Engineer: The target is a Cupin 2 conserved barrel domain-containing protein from Roseobacteraceae: MALNLIELLTAPDGQPFLDSSDVEFRSSNNDLMGKMARMSEPTSCRHMVFIELPAGFQSTTRVPDCDQIAVVLSGRLRIVATEGAVRSVQAGEVFRLPRAETSSHTLEVVGQETVTIMVVQA

The starting antibody Fv is: VH: QVQLVQSGAEVKKPGASVKVSCKVSGYNLDIYSVHWVRQAPGKGLEWMGGFSHSDDEIIYAQKFQGRVTMTEDTSTDTAYMELSSLRSEDTAVYYCATLELFLFFPIGFDPWGQGTLVTVSS VL: QSVVTQPPSVSAAPGQKVTISCSGSSSNVRNNPVSWYQQLPGTAPKLLIYDTNQRPSGIPDRFSGSKSGTSATLGITGLQTGDEADYYCGTWDSRRRVWVFGGGTKLTVL

The two are predicted to dock like this:
């Protein structure tokens, strides 16, 4: 079962787009119970925050000043990149907004429920 | 409610140093959000420095680099700004203010301290 | 010479509308939240608008903020004599990795 990572990426022509890929897991020899655990490459991070976004929330357009990785814990969020590139992100899904001038985006709450997210600054 | 209370007015001679304190009350873990802003008589607001969310360290405006030191004492929830080699043009009201972050973006300063007048005269 | 510029002054009659501009660049006004501050004579600055277009509790809705490209705008409707103050915009500059304030705008209510 693959974990999907949604990313705001830059095409070779410089245009931003939203795409998704599977997180790569590798086997580990650190299984103390004789079963092989699997893990991704470690990612350094500095800070994390939990955020509640109310129904109707819409951020202003912004570009991250650092890499951000976020997990939607409840509710549904929409990432809107330039030129109408849009991706809905639901509870349990993970998205990444890299530090790049092409990472211009807004975040919107979908529906009438509060969205809770964990945001990690990498 | 977060409240910022600054030390009292000071009169200094050219070449001296001044150390202004800013006591944070309310939520005591937010001392690292304190920045310093000064305003010379009849002039605009001039940012001096504070903790950078993108660099994860205290940064200073280039104009003050080498003359200013900003420190925090978490045991007393007090931030300090020390400016050395004072000149007459350093006469100003010095403010501490809390920079709020949302999704790791700096969204504005609130609250502000009451200000500390530093007068540099011979 | 300010990284972010504002008109030095604006004026209008009571009851009228005024706008104050905050002109910057992609590394500041376009890519980062803009905030606005009111400074009444002899007082500390007071947050008026945060995150480009949000009002703190206690700020009346006749104050508004917006942004288009590299320019942000503070709007004030229903001007009152008590609105006579200096107004500053501020934002983060990602290229310089510093906070910047505009030079300030003196609002006169005539």

Where do they meet?

Analyst: The heavy chain (HC) sets its CDR-H3 loop against hydrophobic target strands around Ile51 and Val119. The light chain (LC) meets the target loop from Thr60 to Asp65. Numbering is sequential along each chain, and residues without HC or LC are the target's. All structures and binding effects here are computed, not measured.

Engineer: HC Leu103 touches Ile51, and its backbone hydrogen-bonds to Gln68. Will the target be bound less tightly after HC p.Leu103Phe?

Analyst: No, more tightly, by prediction, making this the running best. Phenylalanine keeps both contacts and adds Leu107, Ile117 and Val119, probably filling a hydrophobic pocket more fully.

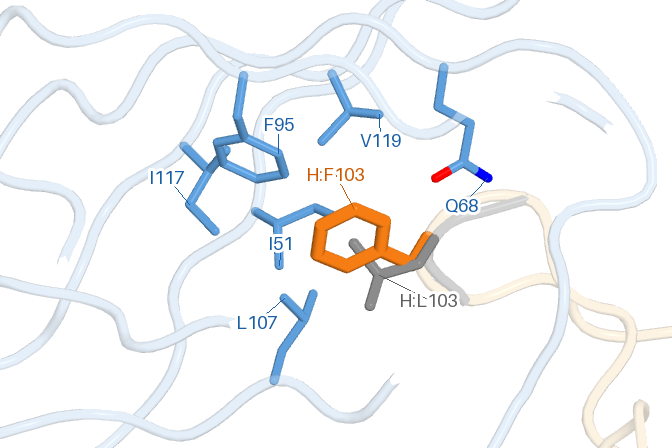
HC p.Leu103Phe, old side chain gray and new orange, with target residues including Ile51, Leu107 and Val119 in blue. The close-ups each come from a single predicted structure, whose polar contacts are dashed; a bond that most other predictions lack is treated as absent in the text.

Engineer: HC Phe105 lies against Arg62, Val63 and Pro64, while LC Ser94 hydrogen-bonds to Asp65. With HC p.Phe105Leu and LC p.Ser94Ile, is binding tightened or loosened?

Analyst: Tightened, in the model, so both carry forward. HC Leu105 contacts Arg62 and Asp65, LC Ile94 meets Val63, and HC Phe104 gains Cys66 and Gln68. Packing may improve, but neither mutation can be credited alone.

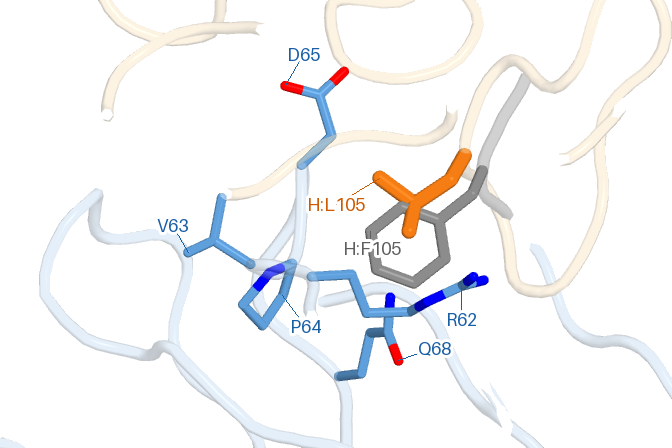
HC p.Phe105Leu beside target Arg62, Pro64 and Asp65.

Engineer: LC Trp92 rests against Asp65 and hydrogen-bonds to it. If built, would LC p.Trp92Tyr beat the running best?

Analyst: Probably not; it is predicted to fall far short. Tyrosine keeps both interactions, so the contacts don't explain the drop.

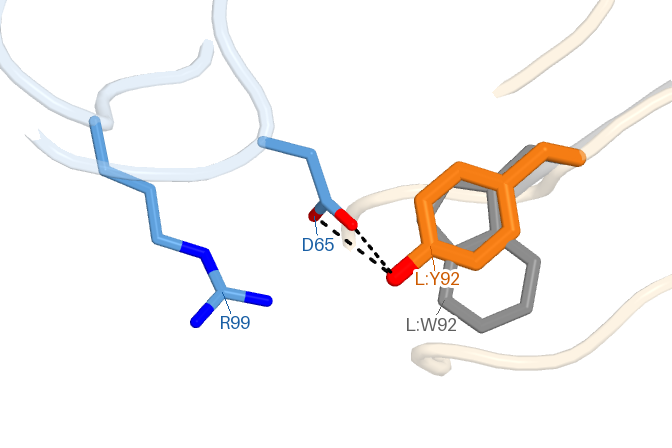
LC p.Trp92Tyr beside target Asp65 and Arg99.

Engineer: LC Asn53 grazes Thr60, and LC Trp92 still holds Asp65. How does binding shift, if at all, with LC p.Asn53Thr and LC p.Trp92Arg?

Analyst: Predicted binding shifts upward, and both join the running best. LC Thr53 still grazes Thr60, while LC Arg92 forms a salt bridge with Asp65. That pairing may outweigh repulsion from nearby Arg99, though this candidate doesn't isolate it.

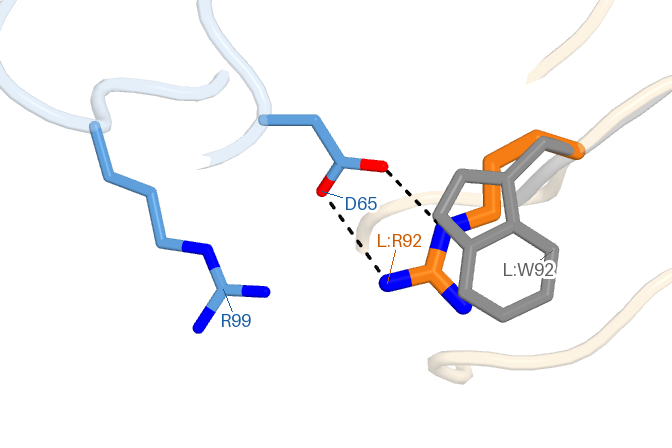
LC p.Trp92Arg beside target Asp65 and Arg99.

Engineer: LC Asp51 has a salt bridge with Arg62, and LC Arg95 has one with Glu101. Will binding weaken after LC p.Asp51Arg and LC p.Arg95Lys?

Analyst: Yes, it is expected to weaken greatly. No reliable pose emerges. Placing a positive charge opposite Arg62 is a plausible cause, but either mutation could contribute.

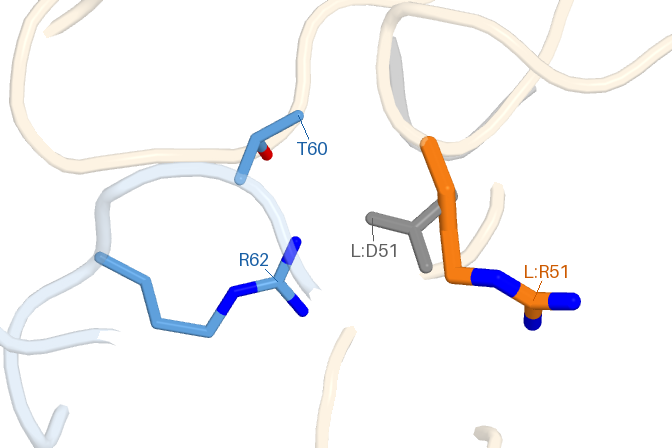
LC p.Asp51Arg, laid onto the earlier pose, near target Thr60 and Arg62.

Engineer: HC Phe103 nestles among Ile51, Leu107, Ile117 and Val119. Does HC p.Phe103Ile tighten or loosen binding?

Analyst: It loosens it sharply, by prediction. The backbone bond to Gln68, absent from the running best, returns, but Leu107 and Ile117 are lost. Isoleucine seems too short to reach them.

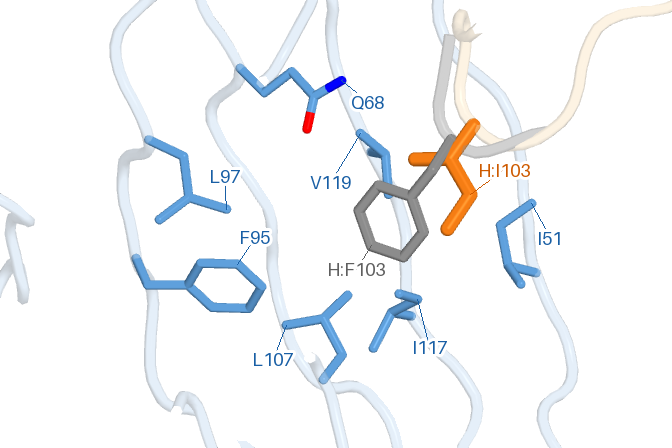
HC p.Phe103Ile among target Ile51, Leu107, Ile117 and Val119.

Engineer: HC Phe104 touches His47, Met48, Val49, Cys66, Val119 and Gln121. Would a candidate with HC p.Phe104Ser beat the running best?

Analyst: Probably not; its computed binding is far weaker. Serine only hydrogen-bonds to Gln68, apparently a poor exchange for the ring's broad packing.

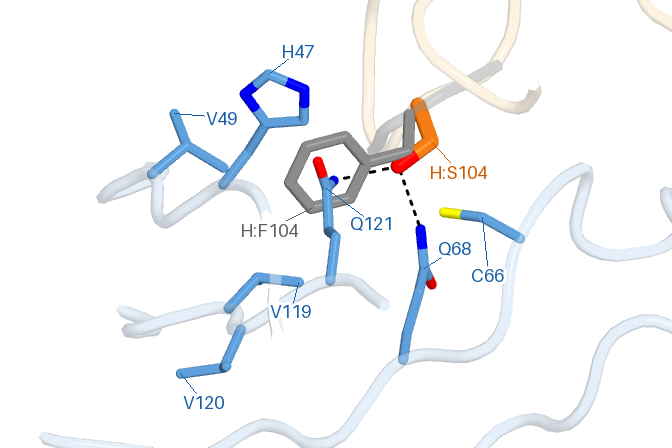
HC p.Phe104Ser near target Val49, Gln68 and Gln121.

Engineer: Starting from those same ring contacts, how does binding shift with HC p.Phe104Leu?

Analyst: Steeply downward, in the model. Leucine retains just Val49 and Gln121, suggesting that hydrophobicity is insufficient without the ring's size and flat shape.

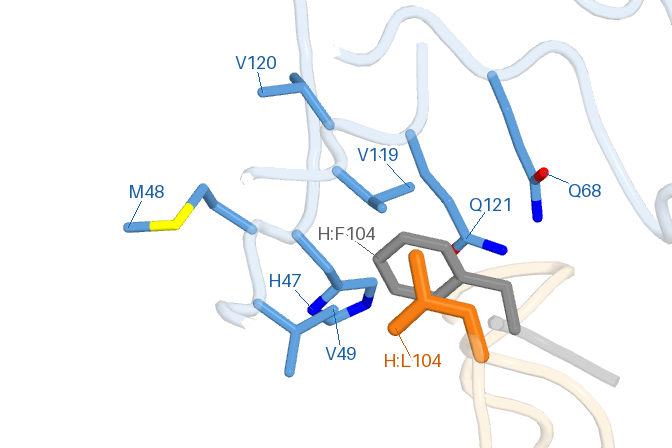
HC p.Phe104Leu near target His47, Val49 and Gln121.

Engineer: HC Ser54 hydrogen-bonds to Asp65 and, through its own backbone, to Arg99. Will the target be held less tightly after HC p.Ser54Asp?

Analyst: Yes, far less tightly, the prediction says. The pose is uncertain, but aspartate would presumably repel Asp65 where serine donates a hydrogen bond.

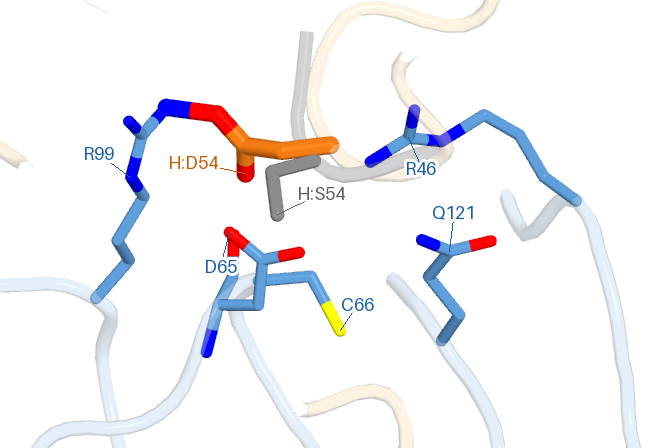
HC p.Ser54Asp near target Arg46, Asp65 and Arg99.

Engineer: HC Phe102 leans on Ile51, Leu53 and Phe57. With HC p.Phe102Asn, is binding tightened or loosened?

Analyst: Greatly loosened, as modelled. Asparagine finds no stable contact, and HC Phe103 loses Ile117. A small polar amide probably suits this oily patch poorly.

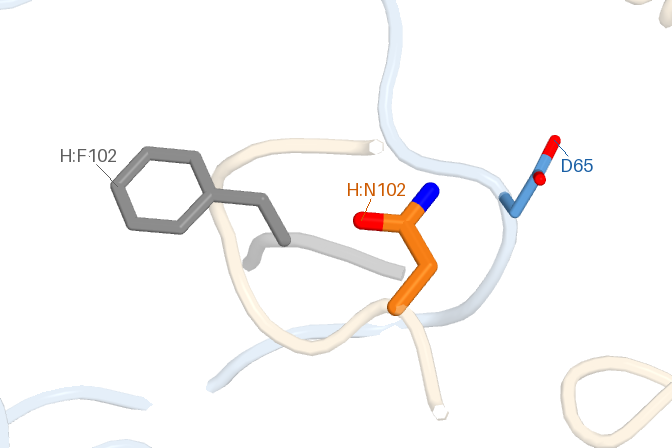
HC p.Phe102Asn, with the old binder laid onto the new pose and target Asp65 shown.

Engineer: HC Phe103 still spans Ile51, Leu107, Ile117 and Val119. Would HC p.Phe103Leu beat the running best?

Analyst: Probably not; predicted binding falls far short. Leucine regains the Gln68 backbone bond but packs only against Ile51, again suggesting an underfilled pocket.

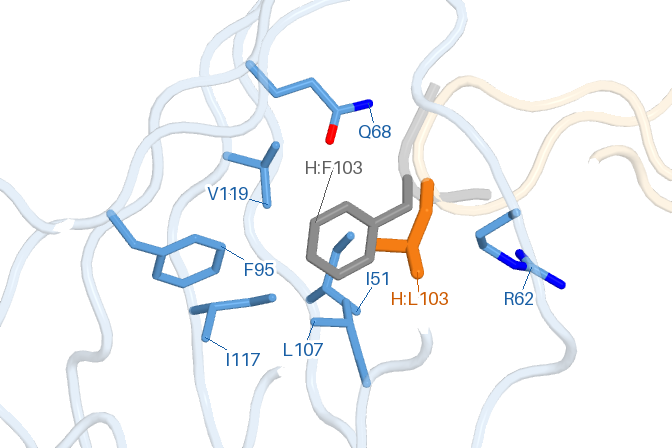
HC p.Phe103Leu among target Ile51, Gln68 and Leu107.

Engineer: LC Arg30 brushes target Thr61 and Ser104. How does binding shift when LC p.Arg30Leu accompanies HC p.Phe103Leu in that pocket?

Analyst: Far downward, by prediction. LC Leu30 skims Thr61, while HC Leu103 touches Ile51 and Val119 but misses Leu107 and Ile117. The HC mutation alone causes a large drop, so the LC mutation's effect is unclear.

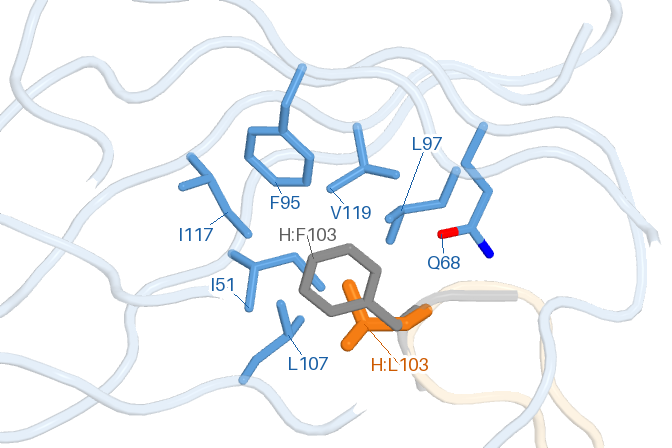
HC p.Phe103Leu among target Ile51, Ile117 and Val119.

Engineer: LC Asn31 packs against Val63, pairs backbones with it, and hydrogen-bonds to target Ser104. Will binding weaken after LC p.Asn31His?

Analyst: Yes, modelled binding is weaker. Histidine keeps those interactions, but LC Lys67 loses Thr61 and LC Ile94 loses Glu101. The larger ring may nudge the chain's seating.

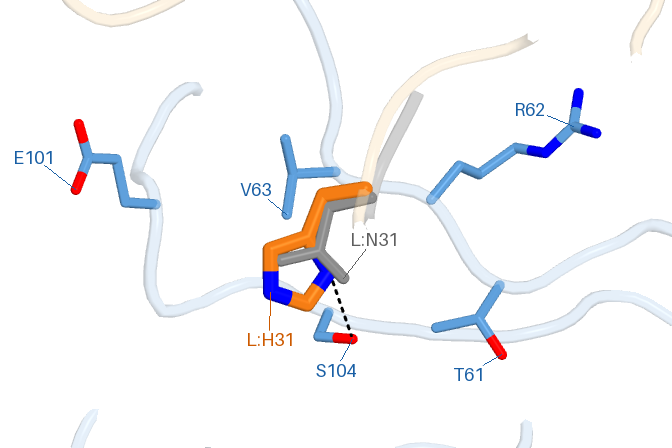
LC p.Asn31His beside target Thr61, Val63 and Ser104.

Engineer: Given the hold of HC Phe103 on Ile51, Leu107, Ile117 and Val119, does HC p.Phe103Pro tighten or loosen binding?

Analyst: It is predicted to loosen it greatly. Proline touches only Val119, probably leaving the pocket largely empty, and may also constrain the loop.

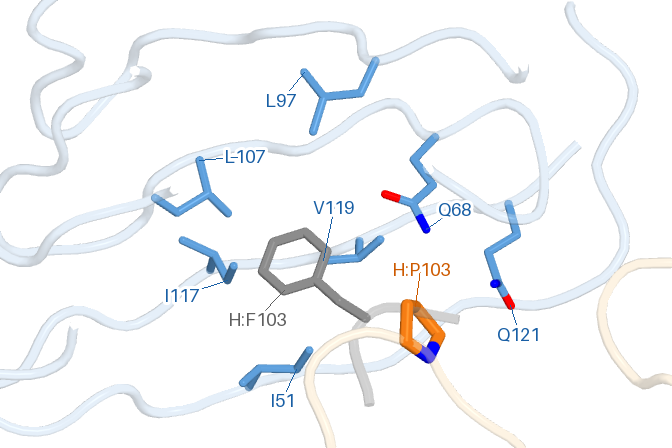
HC p.Phe103Pro among target Ile51, Leu107 and Val119.

Engineer: HC Phe104 covers His47 through Val49, plus Cys66, Val119 and Gln121. Would HC p.Phe104Val beat the running best?

Analyst: Probably not; it is expected to trail badly, and has no dependable pose. Like serine and leucine, valine presumably cannot cover that surface.

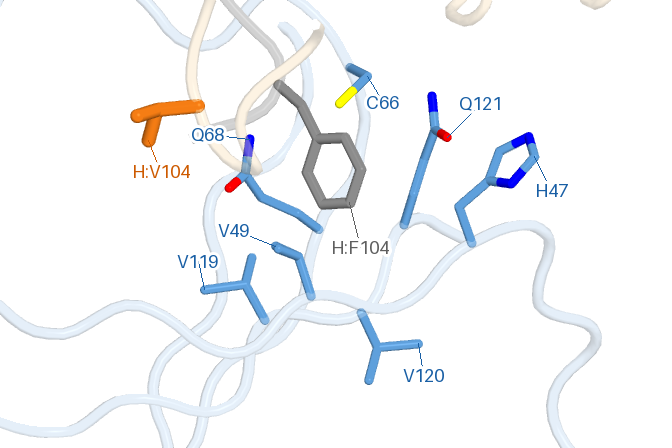
HC p.Phe104Val, laid onto the earlier pose, near target His47, Val49 and Val119.

Engineer: LC Asn32 makes glancing contact with Thr61 and Val63. How does binding shift with LC p.Asn32Leu?

Analyst: Upward, by prediction, giving a new running best. Leucine settles against Val63, and LC Ile94 gains contacts with Arg99. The nonpolar pairing may outweigh losses elsewhere, including the salt bridge from HC Asp55 to Arg99.

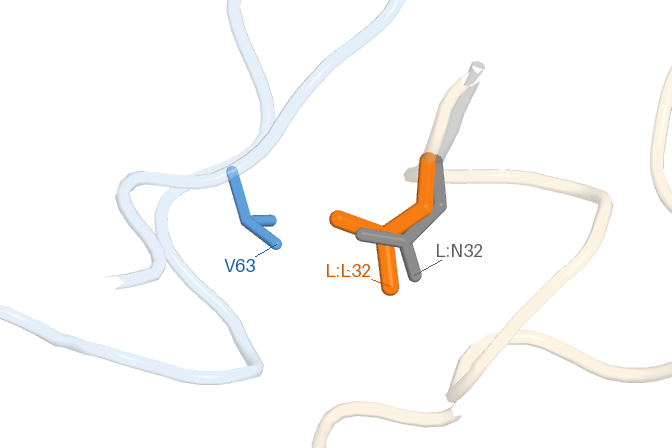
LC p.Asn32Leu beside target Val63.

Engineer: Which candidate is best overall?

Analyst: That one, with predicted binding far better than the start and a confidently modelled interface. It carries HC p.Leu103Phe, HC p.Phe105Leu, LC p.Asn32Leu, LC p.Asn53Thr, LC p.Trp92Arg and LC p.Ser94Ile: VH: QVQLVQSGAEVKKPGASVKVSCKVSGYNLDIYSVHWVRQAPGKGLEWMGGFSHSDDEIIYAQKFQGRVTMTEDTSTDTAYMELSSLRSEDTAVYYCATLELFFFLPIGFDPWGQGTLVTVSS VL: QSVVTQPPSVSAAPGQKVTISCSGSSSNVRNLPVSWYQQLPGTAPKLLIYDTTQRPSGIPDRFSGSKSGTSATLGITGLQTGDEADYYCGTRDIRRRVWVFGGGTKLTVL

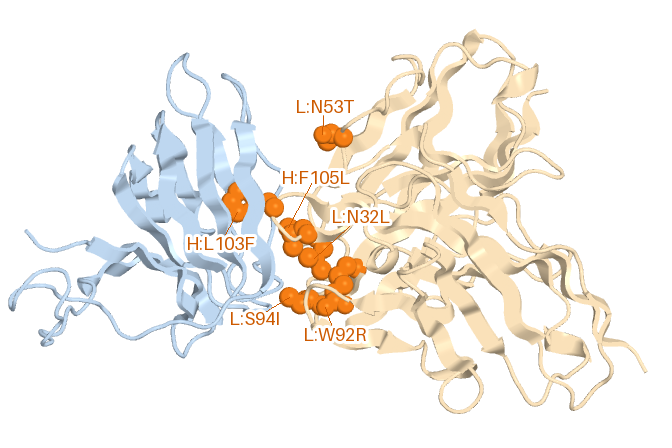
The final complex, target pale blue and binder pale orange, with side chains changed from the start as orange spheres.

Engineer: What does this target want from a binder?

Analyst: The predictions favor three consecutive aromatic rings: HC Phe102 against Leu53 and Phe57, HC Phe103 reaching Leu107 and Ile117, and HC Phe104 spread from His47 to Gln121. On the target loop, they favor nonpolar LC Leu32 and compact LC Asn31 at Val63, and a small hydrogen-bond donor, HC Ser54, at Asp65. Opposite charges also appear favorable, with LC Asp51 facing Arg62 and LC Arg92 facing Asp65, though that evidence comes from paired mutations.

They argue against shrinking any of the three rings, even when a hydrogen bond is gained, against an acid beside Asp65, and probably against a base facing Arg62. LC Tyr92 and LC His31 are also disfavored, despite keeping their local contacts.